CcmA of Vibrio parahaemolyticus serotype O3:K6 is the ATP-binding subunit of an ABC complex involved in cytochrome c maturation. The site examined here spans helices, loops and a short stretch of strand, where nonpolar and aromatic side chains lie among charged ones.

Target sequence: MLEVSNLTAIRDERVLFENLQFEIKPGELVQIEGRNGTGKTTLLRIITGLGDREEGMIKWKGEEVEKSRDVFHQDLLFLGHQTGVKRELTAFENLRFYQSIQNNSTSDEEIFTALTQVGLAGREDVPVAQLSAGQQRRVALARLWLSKQILWILDEPLTAIDKQGVKVLEALFAQHADNGGIVMLTTHQDMFADSPKLRKIKLGD

Starting 77-residue minibinder: DRVREKLKKIFKELVKEKGLTSEKEIRNFFSQIVLFFAVFADIDDDDPLFHALKEAAKQGYNLYKLARELAKEIAKE

Co-folded model of the target and the binder:
Amino acid sequence: MLEVSNLTAIRDERVLFENLQFEIKPGELVQIEGRNGTGKTTLLRIITGLGDREEGMIKWKGEEVEKSRDVFHQDLLFLGHQTGVKRELTAFENLRFYQSIQNNSTSDEEIFTALTQVGLAGREDVPVAQLSAGQQRRVALARLWLSKQILWILDEPLTAIDKQGVKVLEALFAQHADNGGIVMLTTHQDMFADSPKLRKIKLGD
Amino acid sequence: DRVREKLKKIFKELVKEKGLTSEKEIRNFFSQIVLFFAVFADIDDDDPLFHALKEAAKQGYNLYKLARELAKEIAKE
């Protein structure tokens, strides 16, 4: 369970949000809503430890994340606004690299399968720098099919993804939540119009 | 193993520079470094730390586990 208590964030002397309070339980799919500039990305960065907060507390499984970050990070998959992919590495090498980082025992076949799921079959050995921006995004998204992490924090994961790809990702997020995982995301797109179990948390107004 | 010892040396210098003394502080610091490295892949490769982290990952090291092991070792020294 992720717990956020009295969280306040200030940037450039402006309060982005204050006294933010919520919890997210296993099995939940949660969208963080708000206009641009209300602190959505800042919230995600504070939770993961990539940004600072003014006040409040964040707990994961009952423990303060700031006191046990290494334990928290083992349960976490974070996809930021940037893809994080290493441009000089191939698509396959990028996925192997991330699986090594996350302590995931992953076969070559599993990596090929994940790349097929994101539409990169036949391009596994192409350096990412030679791929289109959309294909580079798909390399990063393939991590979701390989993840052993229960907590997914995703900043704008649907950006530059076509309609069919959005449907595929919606099913993947729902499946992760149905298996007892947590999905916490931001997006400007409407999701789960067909069969939503999406919980929304609004920042600002 | 050469990349592991290189990383340990770099991490030990960072621990000294930051004045970290407890294993818990060191573990948290290293975990943040690994997360930052994973999220911001286009960081300057001239940085000896990030170059060593990339080499370790290419050799199949689990970076979070390695960082935790190195933190424990450094805290004893």

All structures and binding outcomes were estimated by computation, and none was measured.

The starting binder engaged CcmA mainly through its second helix. Binder Leu35, Phe36 and Val39 gathered around target Leu50, while binder Phe37 and Ala57 met target Phe97. Salt bridges joined binder Arg27 and Arg68 to target Asp70, and binder Lys54 to target Glu88. Each round mutated the baseline, meaning the best binder so far, and was judged against it.

Round 1 combined Leu35→Pro, Ala38→Ser and Ala57→Glu, and was predicted to diminish binding sharply. Leu35 had rested against target Thr48, Leu50 and His73, the Ala38 backbone had hydrogen-bonded to target Tyr98, and Ala57 had touched target Phe97. The variant could not be placed reliably. Proline may have disrupted the second helix, and glutamate may have suited the aromatic surface poorly.

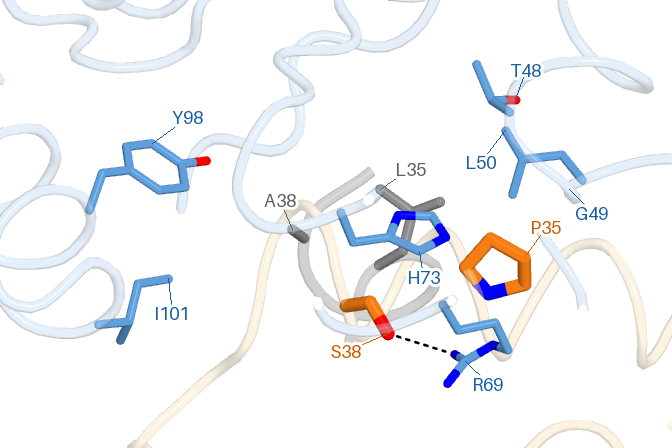
Leu35→Pro and Ala38→Ser, with old side chains in gray, new ones in orange, and target residues including Leu50, His73 and Tyr98 in blue. The close-ups each come from a single predicted structure, whose polar contacts are dashed; the text counts only contacts that most of the models share.

Ser31→Arg, Gln32→Ile and Arg68→Met, in round 2, made the design far less likely to bind, by the model. The original side chains had supplied, respectively, a hydrogen bond to target His73, another to the backbone of target Gly49, and a salt bridge to target Asp70. No dependable pose emerged, perhaps because these polar links were removed together.

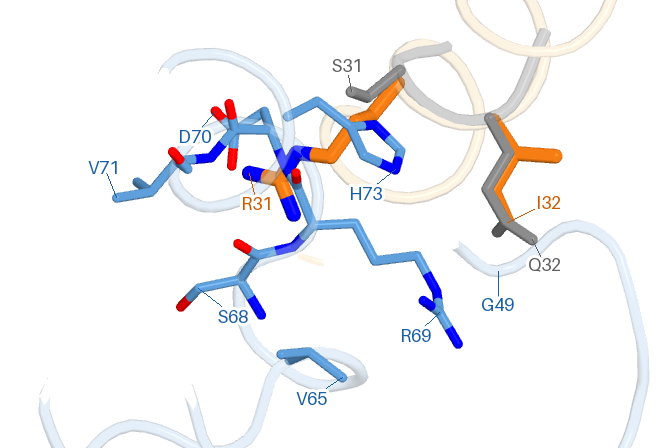
Ser31→Arg and Gln32→Ile laid onto the earlier pose, near target Gly49, Arg69, Asp70 and His73.

Round 3 tested Asp42→Ala, which left predicted binding essentially unchanged. This loop aspartate had no lasting contact, and alanine only grazed target Lys86, suggesting that the charge mattered little. The starting design remained the baseline.

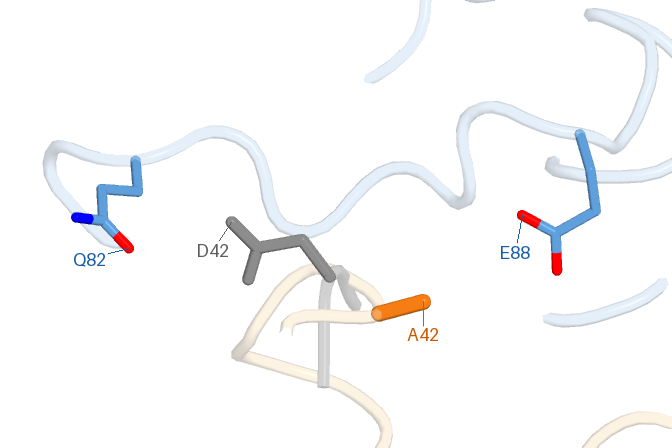
Asp42→Ala with target Gln82 and Glu88.

In round 4, Asn62→Ser was predicted to boost binding and was carried forward. Both residues, in the loop before the fourth helix, lay against target Asn103, but serine added a hydrogen bond to the backbone of target Ile101. Its shorter side chain may have let the loop settle more closely.

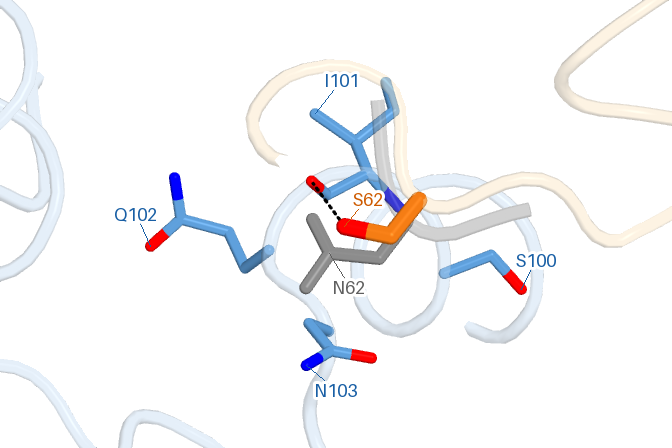
Asn62→Ser beside target Ser100, Ile101, Gln102 and Asn103.

Ala38→Phe followed in round 5 and greatly diminished predicted binding. The backbone hydrogen bond to target Tyr98 gave way to packing against target Tyr98, Ile101, Gln102 and Arg143. Touching more residues was therefore no guarantee of improvement. In this setting the ring may have crowded its partly polar surroundings.

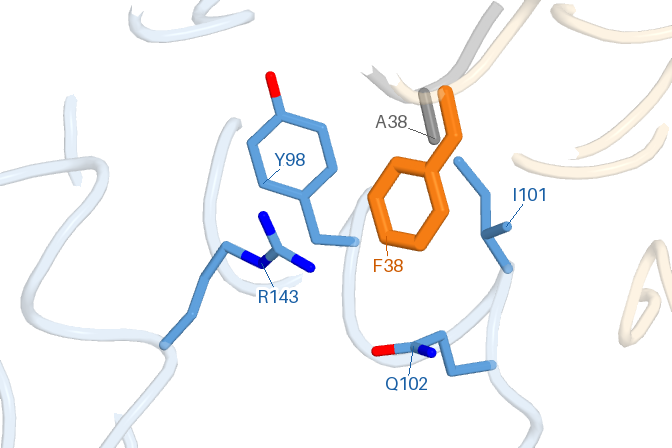
Ala38→Phe among target Tyr98, Ile101, Gln102 and Arg143.

Round 6 introduced Arg27→Tyr, Ala57→Leu and Ser62→Pro, and the model rated the variant much less likely to bind. Tyr27 still touched target Asp70 but could not form the salt bridge, and Pro62 lost serine's hydrogen bond. Leu57 reached beyond target Phe97 to Ser100 and Ile101. The polar losses plausibly outweighed this extra packing, although no mutation was isolated.

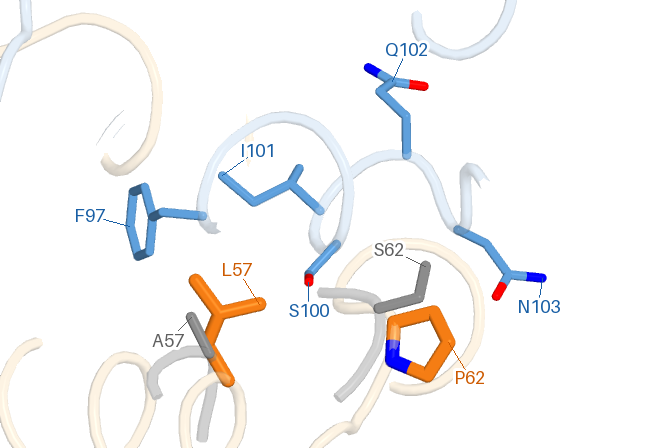
Ser62→Pro and Ala57→Leu with target Phe97, Ser100, Ile101 and Asn103.

Leu35→Asp, alone in round 7, was predicted to diminish binding severely. The model found no convincing arrangement of the complex. Leucine had covered target Thr48, Leu50 and His73, where a short carboxylate would probably offer less packing and be costly to strip of water.

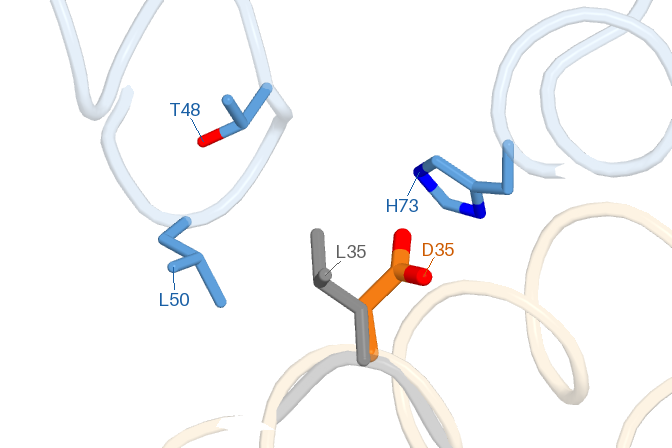
Leu35→Asp laid onto the earlier pose, facing target Thr48, Leu50 and His73.

With Lys24→Pro, Leu35→Phe and Phe50→Tyr, round 8 gave a design more likely to bind, by the model, and all three entered the baseline. Phe35 kept leucine's partners and extended to Leu76 and Phe78 on the target's strand. Pro24 gave up lysine's contacts with target Lys67, while binder position 50 had no persistent contact before or after. Fuller coverage of the nonpolar patch is a reasonable explanation, but the gain belongs to the set.

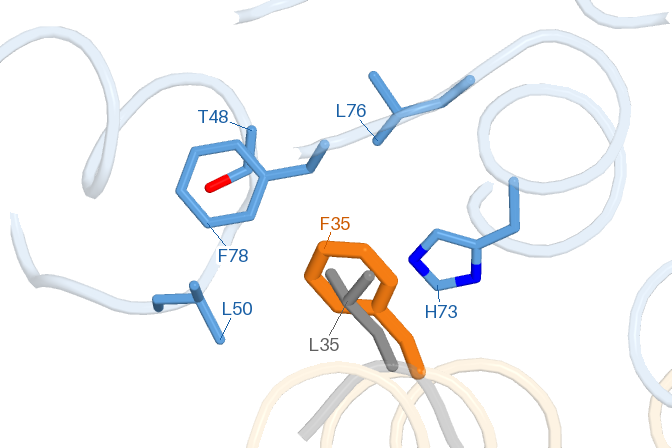
Leu35→Phe with target Thr48, Leu50, His73, Leu76 and Phe78.

Round 9 brought Asn28→Gln, Ser31→Tyr and Asp42→Ser, which strongly diminished predicted binding. Gln28 traded a hydrogen bond with the backbone of target Lys67 for one with target Asp70, Tyr31 lost serine's bonding to target His73, and binder Arg27 lost its salt bridge. Ser42 removed a like charge near target Glu88, but any benefit was outweighed. The larger residues may have disturbed a closely spaced polar network.

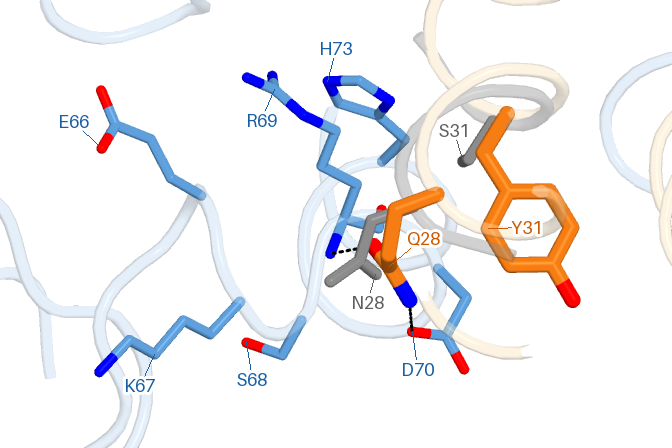
Asn28→Gln and Ser31→Tyr near target Lys67, Arg69, Asp70 and His73.

Phe35→Tyr, Ser62→Gln and Lys65→Tyr left the round 10 variant far less likely to bind, by the model. Tyr35 no longer reached target Phe78, possibly because its hydroxyl suited that nonpolar patch poorly. Gln62 gained hydrogen bonds to the backbones of target Asn103 and Asn104, and position 65 merely brushed target Asn103 with either residue. These contacts did not fully explain so large a decline.

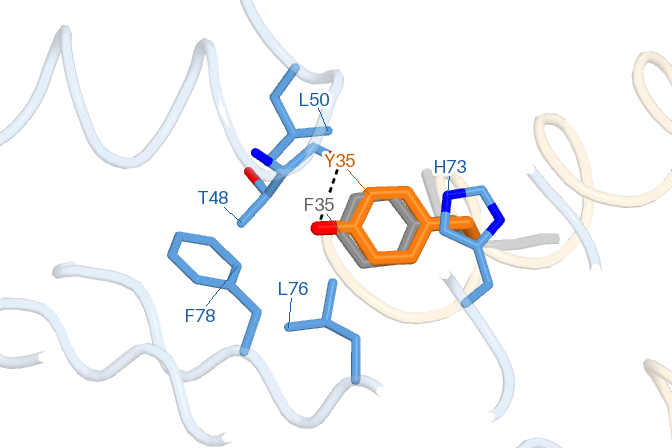
Phe35→Tyr among target Leu50, His73, Leu76 and Phe78.

Round 11 combined Gln32→Glu, Ala38→Phe and Val39→Asp, which were predicted to boost binding and together formed the new baseline. Glu32 lost glutamine's hydrogen bonds to target Gly49 and Arg69, and Asp39 stayed against target Leu50 but left target Phe78. Phe38 now lay against target Gly84, Val85, Lys86, Phe97 and Tyr98, a different seat from the one it took in round 5. Binder Val34 and Phe36 also gained packing. The accompanying mutations, or those adopted in round 8, may have let the helix shift to accommodate the ring.

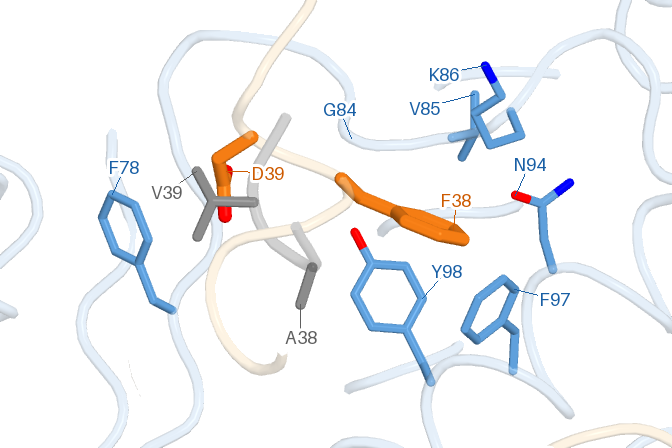
Ala38→Phe and Val39→Asp with target Phe78, Gly84, Val85, Lys86, Phe97 and Tyr98.

In round 12, Ala41→Asn, Lys54→Tyr and Arg68→Lys diminished predicted binding by a wide margin. Tyr54 exchanged the salt bridge to target Glu88 for contact with target Leu89 and Phe97. Lys68, although still positive, scarcely reached target Asp70, and position 41 remained peripheral. Losing charge pairs on both flanks of the site was a likely cause.

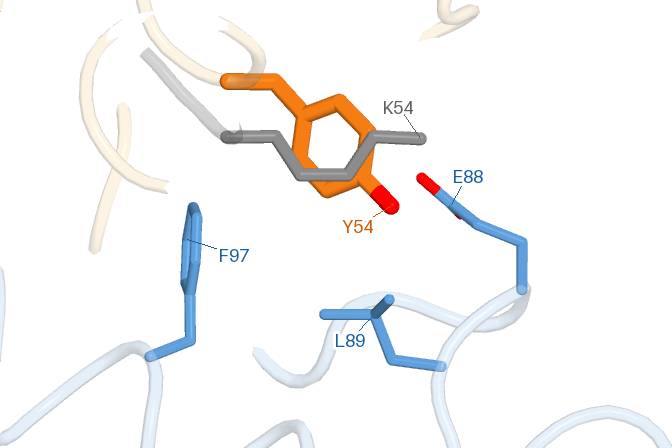
Lys54→Tyr beside target Glu88, Leu89 and Phe97.

The round 13 variant, carrying Glu32→Gln, Phe38→Leu and Leu53→Lys, was much less likely to bind, by the model. Its position on CcmA was uncertain. Glu32 had hardly touched the target, whereas Phe38 and Leu53 had both leaned on target Phe97. Replacing the ring and adding a charge there probably weakened a shared hydrophobic cluster.

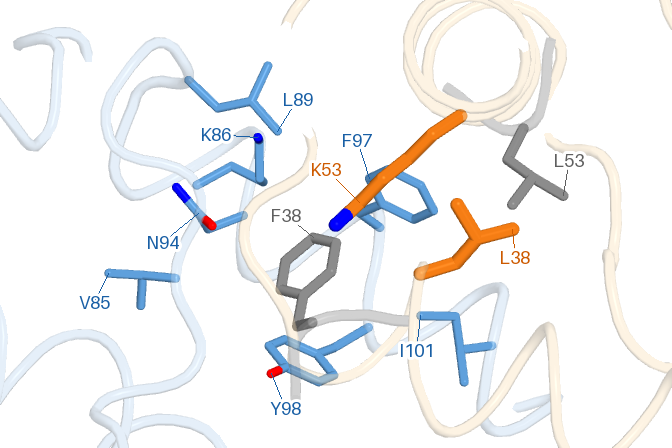
Phe38→Leu and Leu53→Lys laid onto the earlier pose, near target Val85, Lys86, Phe97 and Tyr98.

Round 14 tested Phe36→Arg alone and was predicted to diminish binding heavily. Phenylalanine had spanned target Thr48, Gly49, Leu50 and His73. Arginine hydrogen-bonded to the backbones of target Gly49 and Leu50, but kept only the Leu50 packing and came close to target Arg45. Repulsion and reduced nonpolar coverage appear to have cost more than the new bonds returned.

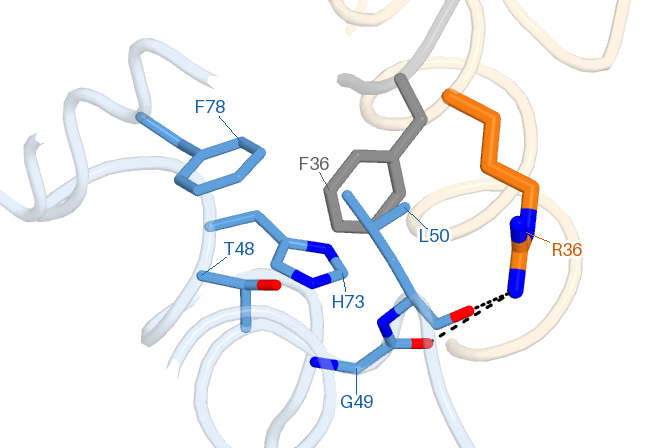
Phe36→Arg with target Thr48, Gly49, Leu50 and His73.

Ala41→Asn, Lys54→Tyr and Glu55→Ala, in round 15, made binding far less likely, by the model. Asn41 only skimmed target Gln82, as alanine had, and position 55 stayed out of steady contact. Tyr54 again replaced the bridge to target Glu88 with packing. Since binder Arg68 was retained this time, suspicion fell on Tyr54, although it was never separated from Asn41.

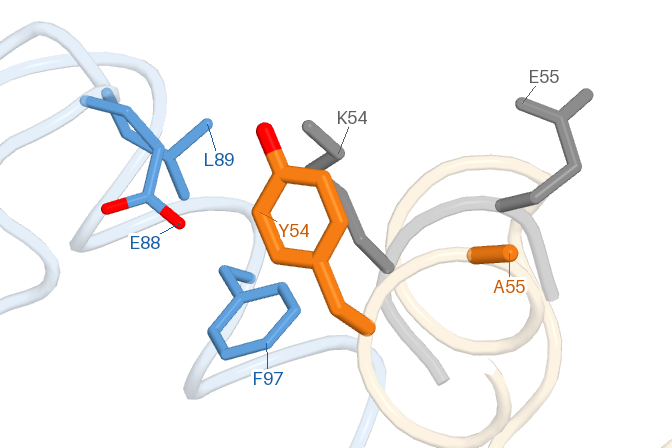
Lys54→Tyr and Glu55→Ala with target Glu88, Leu89 and Phe97.

The best design was the round 11 baseline, carrying Lys24→Pro, Gln32→Glu, Leu35→Phe, Ala38→Phe, Val39→Asp, Phe50→Tyr and Asn62→Ser. Its interface was confidently modelled, and it was predicted to be far more likely to bind than the starting design.

Final sequence: DRVREKLKKIFKELVKEKGLTSEPEIRNFFSEIVFFFFDFADIDDDDPLYHALKEAAKQGYSLYKLARELAKEIAKE

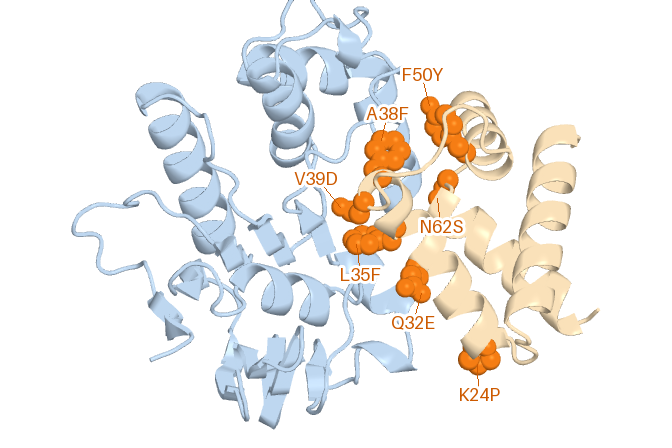
The final complex, with the target in pale blue, the binder in pale orange, and side chains that differ from the start as orange spheres.

Overall, the predictions favored an aromatic face on the binder's second helix. Phe35 reached target Leu76 and Phe78, Phe36 covered target Thr48 to Leu50, and Phe37 and Phe38 joined Leu53 and Ala57 around target Phe97. The ring at position 38 depended on its neighbors and was disfavored when introduced alone. Around this core, the favored designs kept Arg27 and Arg68 opposite target Asp70, Lys54 opposite target Glu88, and compact hydrogen-bonding residues at positions 28, 31 and 62. The predictions argued most directly against aspartate at 35 and arginine at 36. More tentatively, because those mutations came in groups, they disfavored proline in the middle of the second helix, bulkier residues in its polar network, and trading the flanking salt bridges for extra packing.